# A minibinder against a DUF3310 domain-containing protein from *Veillonella caviae*

Target sequence: MSDAVNHPSHYNQGAIEVIDFIEDRGFNFNVGNAVKYICRAPYKGKYVEDLQKAVFYLKRQRELNSKKKHKIGHLDVYDFAKHLPERLRIVIFIIDDISITNKIGRYYDMAIENLQEEIKIVQEDK

Starting binder, 64 residues: MSKILVFVKKSRDGNKAYYALIRETKLPDGSTKYEIVGFTDSKEELDKAVEAYKKTYEVEIIIN

Predicted starting complex, target first:
Amino acid sequence: MSDAVNHPSHYNQGAIEVIDFIEDRGFNFNVGNAVKYICRAPYKGKYVEDLQKAVFYLKRQRELNSKKKHKIGHLDVYDFAKHLPERLRIVIFIIDDISITNKIGRYYDMAIENLQEEIKIVQEDK
Amino acid sequence: MSKILVFVKKSRDGNKAYYALIRETKLPDGSTKYEIVGFTDSKEELDKAVEAYKKTYEVEIIIN
């Protein structure tokens, strides 16, 4: 935890910062936190814990049954997520397409279920 | 009952495309499960995979 603030990760070289993407899309508190934890998980040393937090926030947003969409924004999600492990990258793509889908609940469910599958795979490999 | 969803994501400039295959399973208790079963950036690989899956599953393309 202590070095993340003082020593920016080269893992994000050329990458769009999480806070910039959150602001660009106008993510609410729940979705913004979910995106933050998904992006942290691969290199903060608490992979499963961070993904569990992302699931928590997505479930909260799903329970609100909101039809609200994010802004389409200007930043390219492909460039933002290109350094993430494949399953997490796909989850970020699904979240981003909530801004254009008529099937908002389905997209939340796809994101949540795929995070839970990743958690299960990692825990079973122990 | 399961079907295969084709999730299509394109870059803003249209020069890159990404395809994910997601199995959607409706369970007896009324809930729905989603599982990524494949992904590719190749339309040719996607088309081959879709043809193979169509032998067993309904395939739905999710249009963005």

The site on the target was largely helical. It combined a hydrophobic patch, formed by I90, F93, I94, Y107 and M110, with charged and polar residues including E86, R87, D96, D97, R106, E113, N114 and E117. The stretch from I72 to Y78 extended it further. The binder met this surface with four strands and their adjoining loops.

All structures and effects on binding described here came from computational prediction, and none was measured at the bench. Each candidate carried one substitution, made in the best design so far and judged against it.

## The first two strands and the loop between them

The first candidate carried K9R. Binder K9, on the first strand, lay against target F93 and D97 and formed salt bridges with D96 and D97. The substitution was predicted to impair binding and was dropped. No reliable placement emerged for the complex, so the arginine's contacts were unknown. Since the positive charge was preserved, the difficulty may have been fitting a broad guanidinium group where lysine's compact amine had sat.

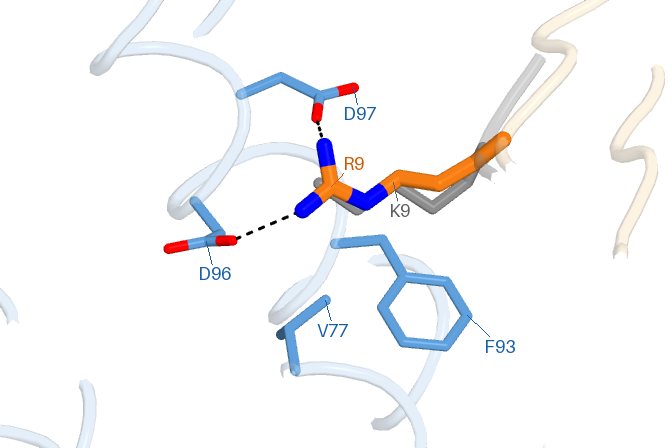
K9R is shown beside target V77, F93, D96 and D97, with the old side chain in gray, the new one in orange and target residues in blue, as in all the close-ups. Dashes in these pictures mark polar contacts in a single prediction; the description keeps to bonds found in a majority of the models.

K16Q changed a binder loop residue that rested against target Y78. Predicted binding was essentially unchanged, and lysine stayed. Glutamine leaned on the same tyrosine, which suggested that the contact depended on the side chain's methylene groups more than on its charge.

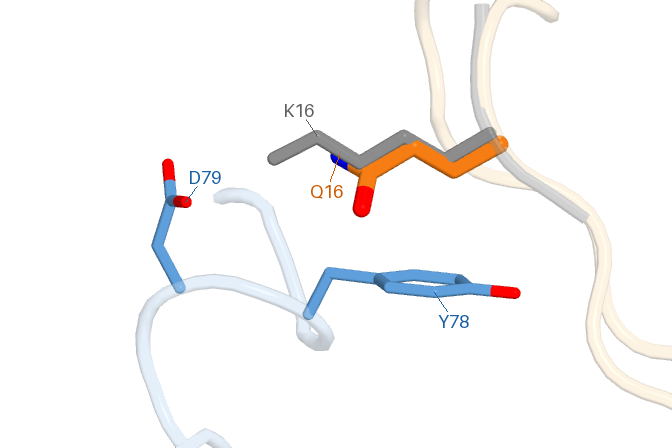
K16Q is shown with target Y78 and D79.

Back on the first strand, L5M replaced a leucine packed against target R106. This candidate was a poorer predicted binder and was set aside. Methionine only grazed target R106 and M110, while binder Y18 lost its hydrogen bond and packing with target E86 and moved against Y78. The branched leucine probably offered the arginine a firmer surface than flexible methionine could.

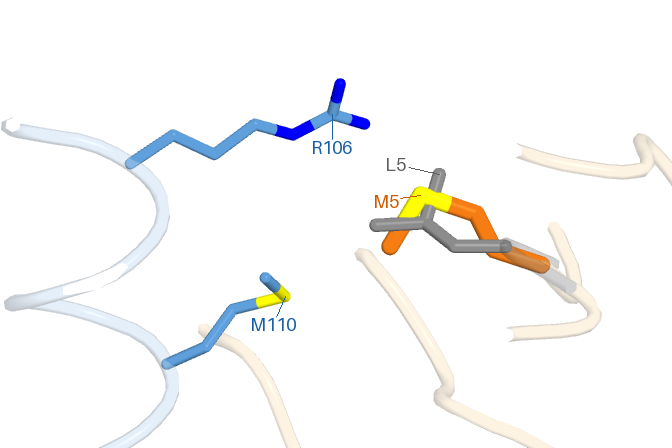
L5M is shown with target R106 and M110.

The next substitution was R12K. In its loop, binder R12 hydrogen-bonded to the backbone of target I72 and G73, packed against H74 and D76, and lay near the like charge of R25. The exchange made little difference to predicted binding and was not adopted. Lysine kept the contacts with G73 and H74, lost the bond to I72 and was no longer close to R25, and a backbone hydrogen bond formed with D76. These gains and losses may have roughly cancelled.

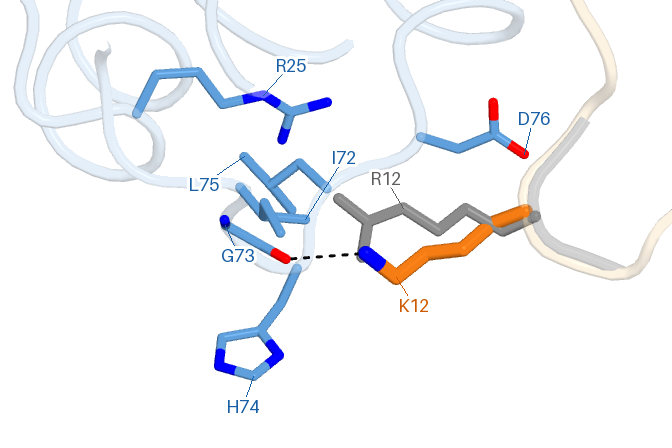
R12K is shown with target R25 and the stretch from I72 to D76.

E24G removed a side chain on the binder's second strand that formed a salt bridge with target R106. The result was a poorer predicted binder with no well-defined bound arrangement, so glutamate remained. Losing the charge pair was one plausible cause. Glycine also tends to destabilize strands, and this candidate could not separate the two effects.

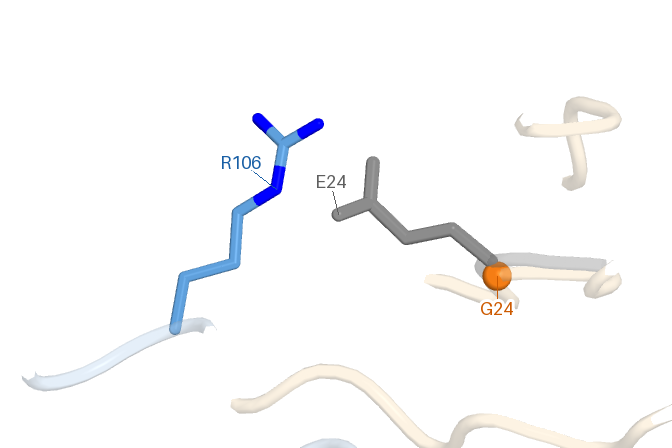
E24G is shown with target R106.

F7I altered a first-strand residue whose ring lay against target F93, I94, D97 and Y107. The candidate was about as good a predicted binder as its parent, and phenylalanine was retained. Isoleucine gave up those contacts and met target M110 instead. Binder F39 reached target F93, while binder Y18 left target E86 and I90 for Y78. The interface apparently could repack around a smaller hydrophobic side chain.

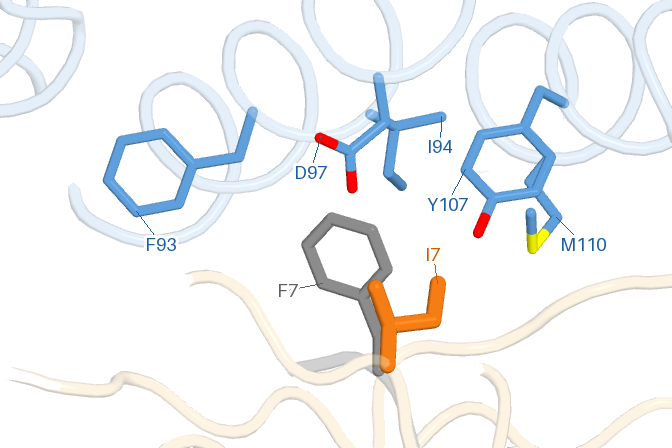
F7I is shown with target F93, I94, D97, Y107 and M110.

F7H put histidine in place of the same phenylalanine, amid the same target neighbors. It was predicted to impair binding severely and was discarded. The model could not settle on a way to dock the binder. Taken with the isoleucine result, this suggested that hydrophobicity mattered more than a ring at position 7, since polar imidazole nitrogens are costly to bury without hydrogen-bonding partners.

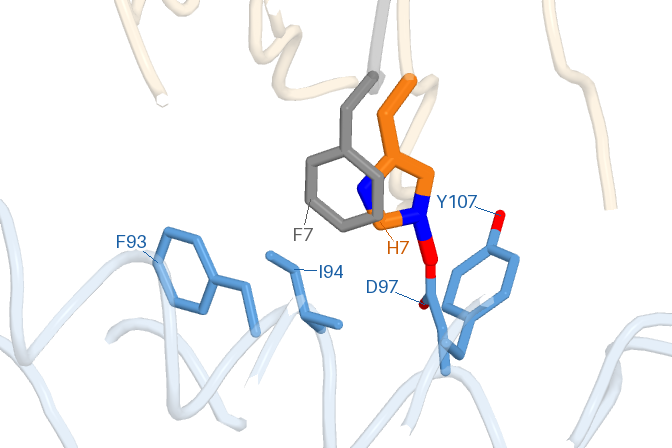
F7H is shown with target F93, I94, D97 and Y107.

## The third strand and the loop beyond it

On the third strand, binder I36 packed against target R87, I90 and N114, and its backbone hydrogen-bonded to N114. Replacing it through I36H gave a much poorer predicted binder, which was not kept. The predicted complex was too uncertain to read contacts from. Histidine is flat and polar and lacks isoleucine's β-branch, so it may have suited neither the available space nor the strand.

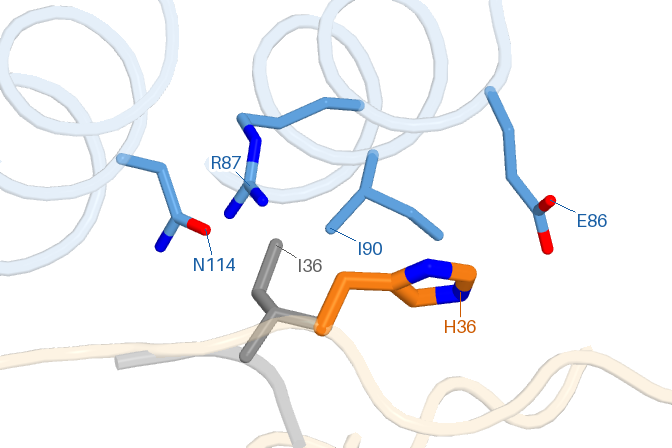
I36H is shown with target E86, R87, I90 and N114.

The neighboring substitution, E35I, replaced a binder glutamate that sat close to another negative side chain, target E117. It was predicted to improve binding greatly, and this candidate became the best design so far. Isoleucine packed against E117, and new backbone hydrogen bonds linked binder Y34 to target N114 and binder I36 to target R87. Relief of charge repulsion, together with isoleucine's preference for strands, probably let this strand settle more closely onto the target. All later candidates carried I35.

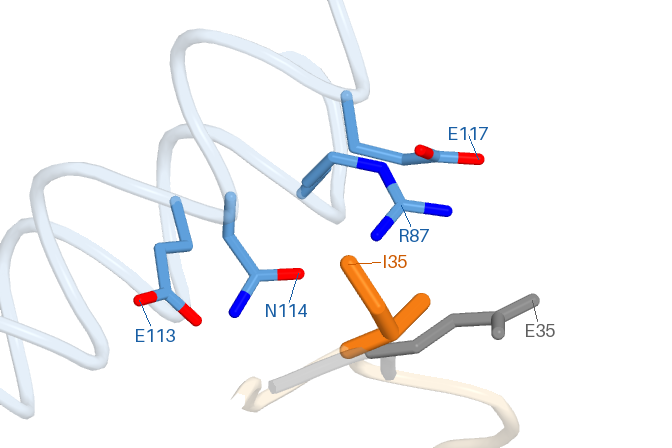
E35I is shown with target R87, E113, N114 and E117.

Further along the strand, F39R exchanged a phenylalanine that lay against target E86 and I90. The candidate was a poorer predicted binder, so F39 stayed. Arginine still touched E86 and formed a salt bridge with it, but lost I90 and came near the positive charge of target R89. Binder I36 also lost its packing against target R87. The new ion pair apparently did not repay the lost hydrophobic contact and added repulsion.

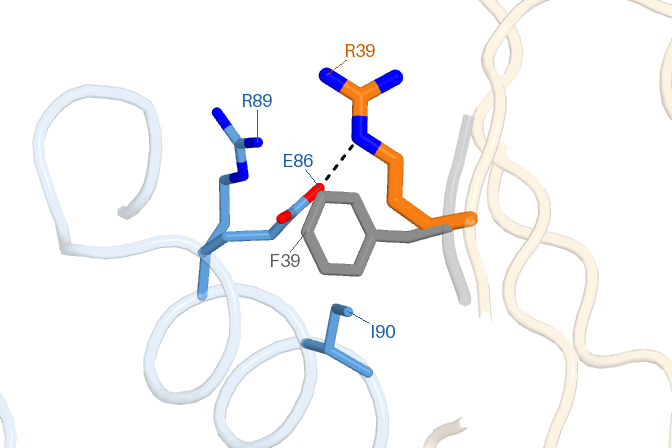
F39R is shown with target E86, R89 and I90.

D41Y changed a residue in the following binder loop that had no persistent contact with the target. A large impairment of binding was predicted, and the substitution was abandoned. Tyrosine merely brushed target R89, so the contacts did not explain the result. Aspartate often stabilizes turns and helix starts, and it may have played such a role within the binder.

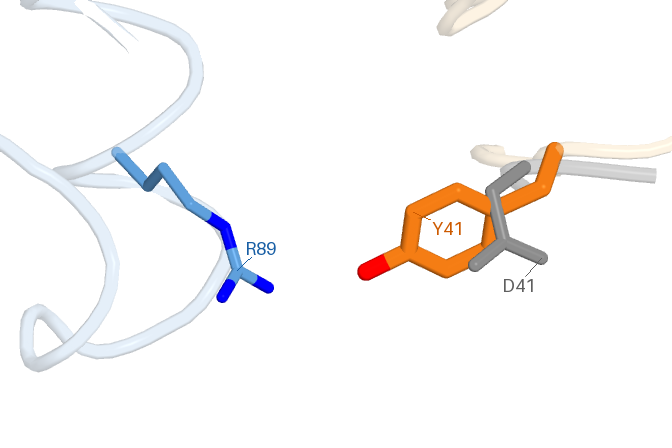
D41Y is shown with target R89.

## Positions across the binding face

Near the binder's C terminus, I62L replaced a loop isoleucine that packed against target Y107 and M110. It left predicted binding about level and was not carried forward. Leucine held on to M110 but not Y107, and the backbone hydrogen bond between binder I36 and target R87 disappeared. Either aliphatic isomer seemed adequate here.

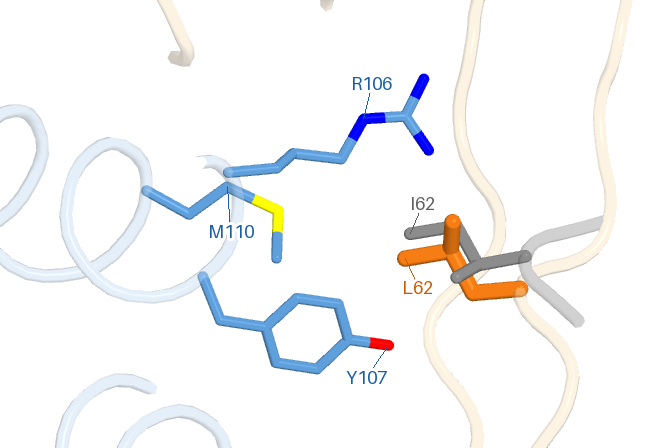
I62L is shown with target R106, Y107 and M110.

V8P introduced proline into the first strand, where valine made only glancing contact with target D97. The candidate was neither a better nor a poorer predicted binder, and valine was kept. Proline was just as marginal a partner for D97. Binder K9 gained packing against target Y78, whereas binder I22 lost its contact with target M110 and binder I36 its backbone bond to target R87. Proline often disrupts strands, and the contacts did not reveal why it was tolerated here.

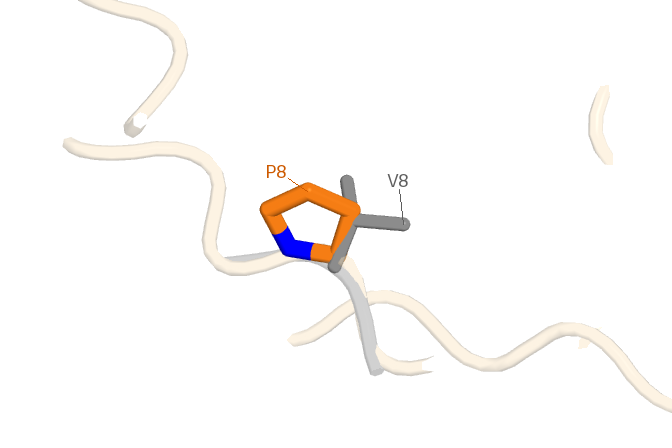
V8P is shown in close-up, with no target residue near enough to be drawn.

Y18L changed a second-strand residue with a mixed role. In the best design so far, this tyrosine packed against target Y78, I90 and F93, hydrogen-bonded to E86, and made a backbone hydrogen bond to Y78. The substitution was predicted to improve binding, and the candidate took over as the best design so far. Leucine preserved the backbone bond and the packing against I90 and F93, while giving up the E86 bond and the packing against Y78. A compact aliphatic side chain may have fitted the hydrophobic patch more easily, and the bond to E86 appeared dispensable.

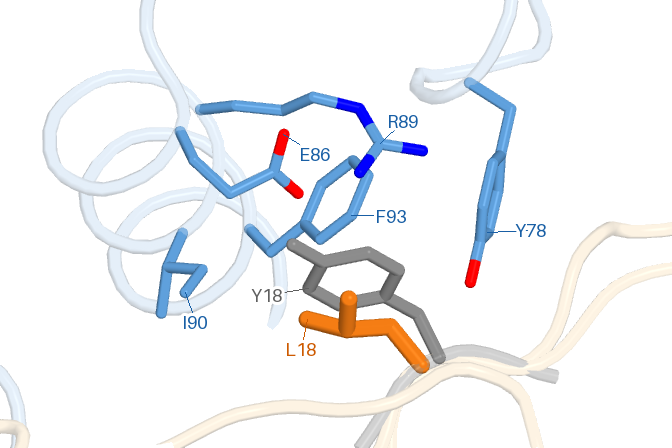
Y18L is shown with target Y78, E86, R89, I90 and F93.

In the design carrying I35 and L18, K33S shortened a third-strand lysine that only skimmed target E113. Predicted binding held steady, and the substitution was not retained. Serine hydrogen-bonded to E113, and binder N64 gained a hydrogen bond to target D97. Such bonds may add little when water can satisfy the same groups.

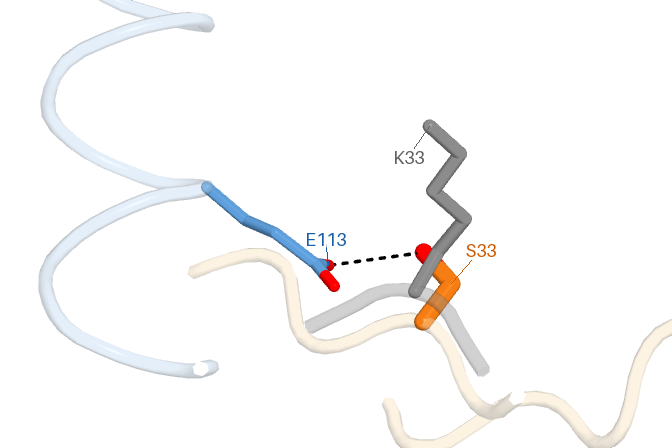
K33S is shown with target E113.

I36F enlarged the binder isoleucine that sat against target R87, I90 and N114. This made a far poorer predicted binder, and isoleucine remained. Phenylalanine kept the I90 and N114 contacts, including the backbone bond, and reached I94, but lost R87. Binder A20 parted from target I90, binder I22 parted from target M110, and binder Y34 lost its backbone bond to target N114. The ring probably wedged the surfaces apart. Because histidine had also fared badly, position 36 appeared to need isoleucine's shape, with hydrophobicity alone being insufficient.

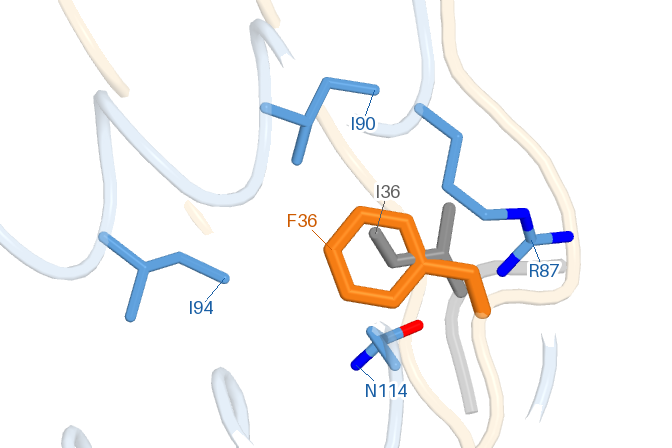
I36F is shown with target R87, I90, I94 and N114.

## The complete interface

The best design overall combined E35I and Y18L. It was a far better predicted binder than the starting design, and its interface was modelled with confidence.

Final sequence: MSKILVFVKKSRDGNKALYALIRETKLPDGSTKYIIVGFTDSKEELDKAVEAYKKTYEVEIIIN

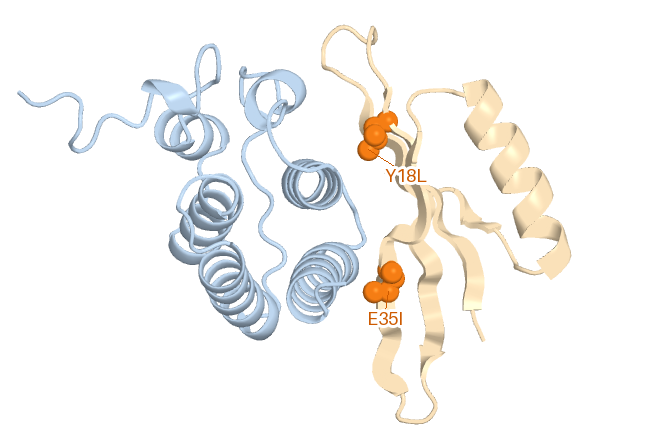
The whole final complex is shown with the target in pale blue, the binder in pale orange and the side chains that differ from the start as orange spheres.

The predictions favored a closely fitted hydrophobic face over target I90, F93, I94, Y107 and M110, supplied by binder F7, L18, A20, I22, I36, F39 and I62. Position 7 accepted phenylalanine or isoleucine, position 62 accepted isoleucine or leucine, and position 18 preferred leucine to tyrosine. On the third strand, isoleucine was favored both at 35, against target E117, and at 36, where the backbone joined that of Y34 in hydrogen bonding to target N114.

Around this core, the predictions favored lysine at binder position 9, facing target D96 and D97. Target R106 was paired with binder E60, and nearby positions 5 and 24 did better with leucine and glutamate than with methionine and glycine. Loop positions 12 and 16 were more permissive, and position 41 preferred aspartate to tyrosine.

The features to avoid, by these predictions, were a negative charge beside target E117, histidine at binder position 7, a ring at 36, and arginine at 9 or 39. Adding a salt bridge or hydrogen bond did not reliably help, and the largest predicted gain came from replacing a like charge with a hydrophobic side chain suited to a strand.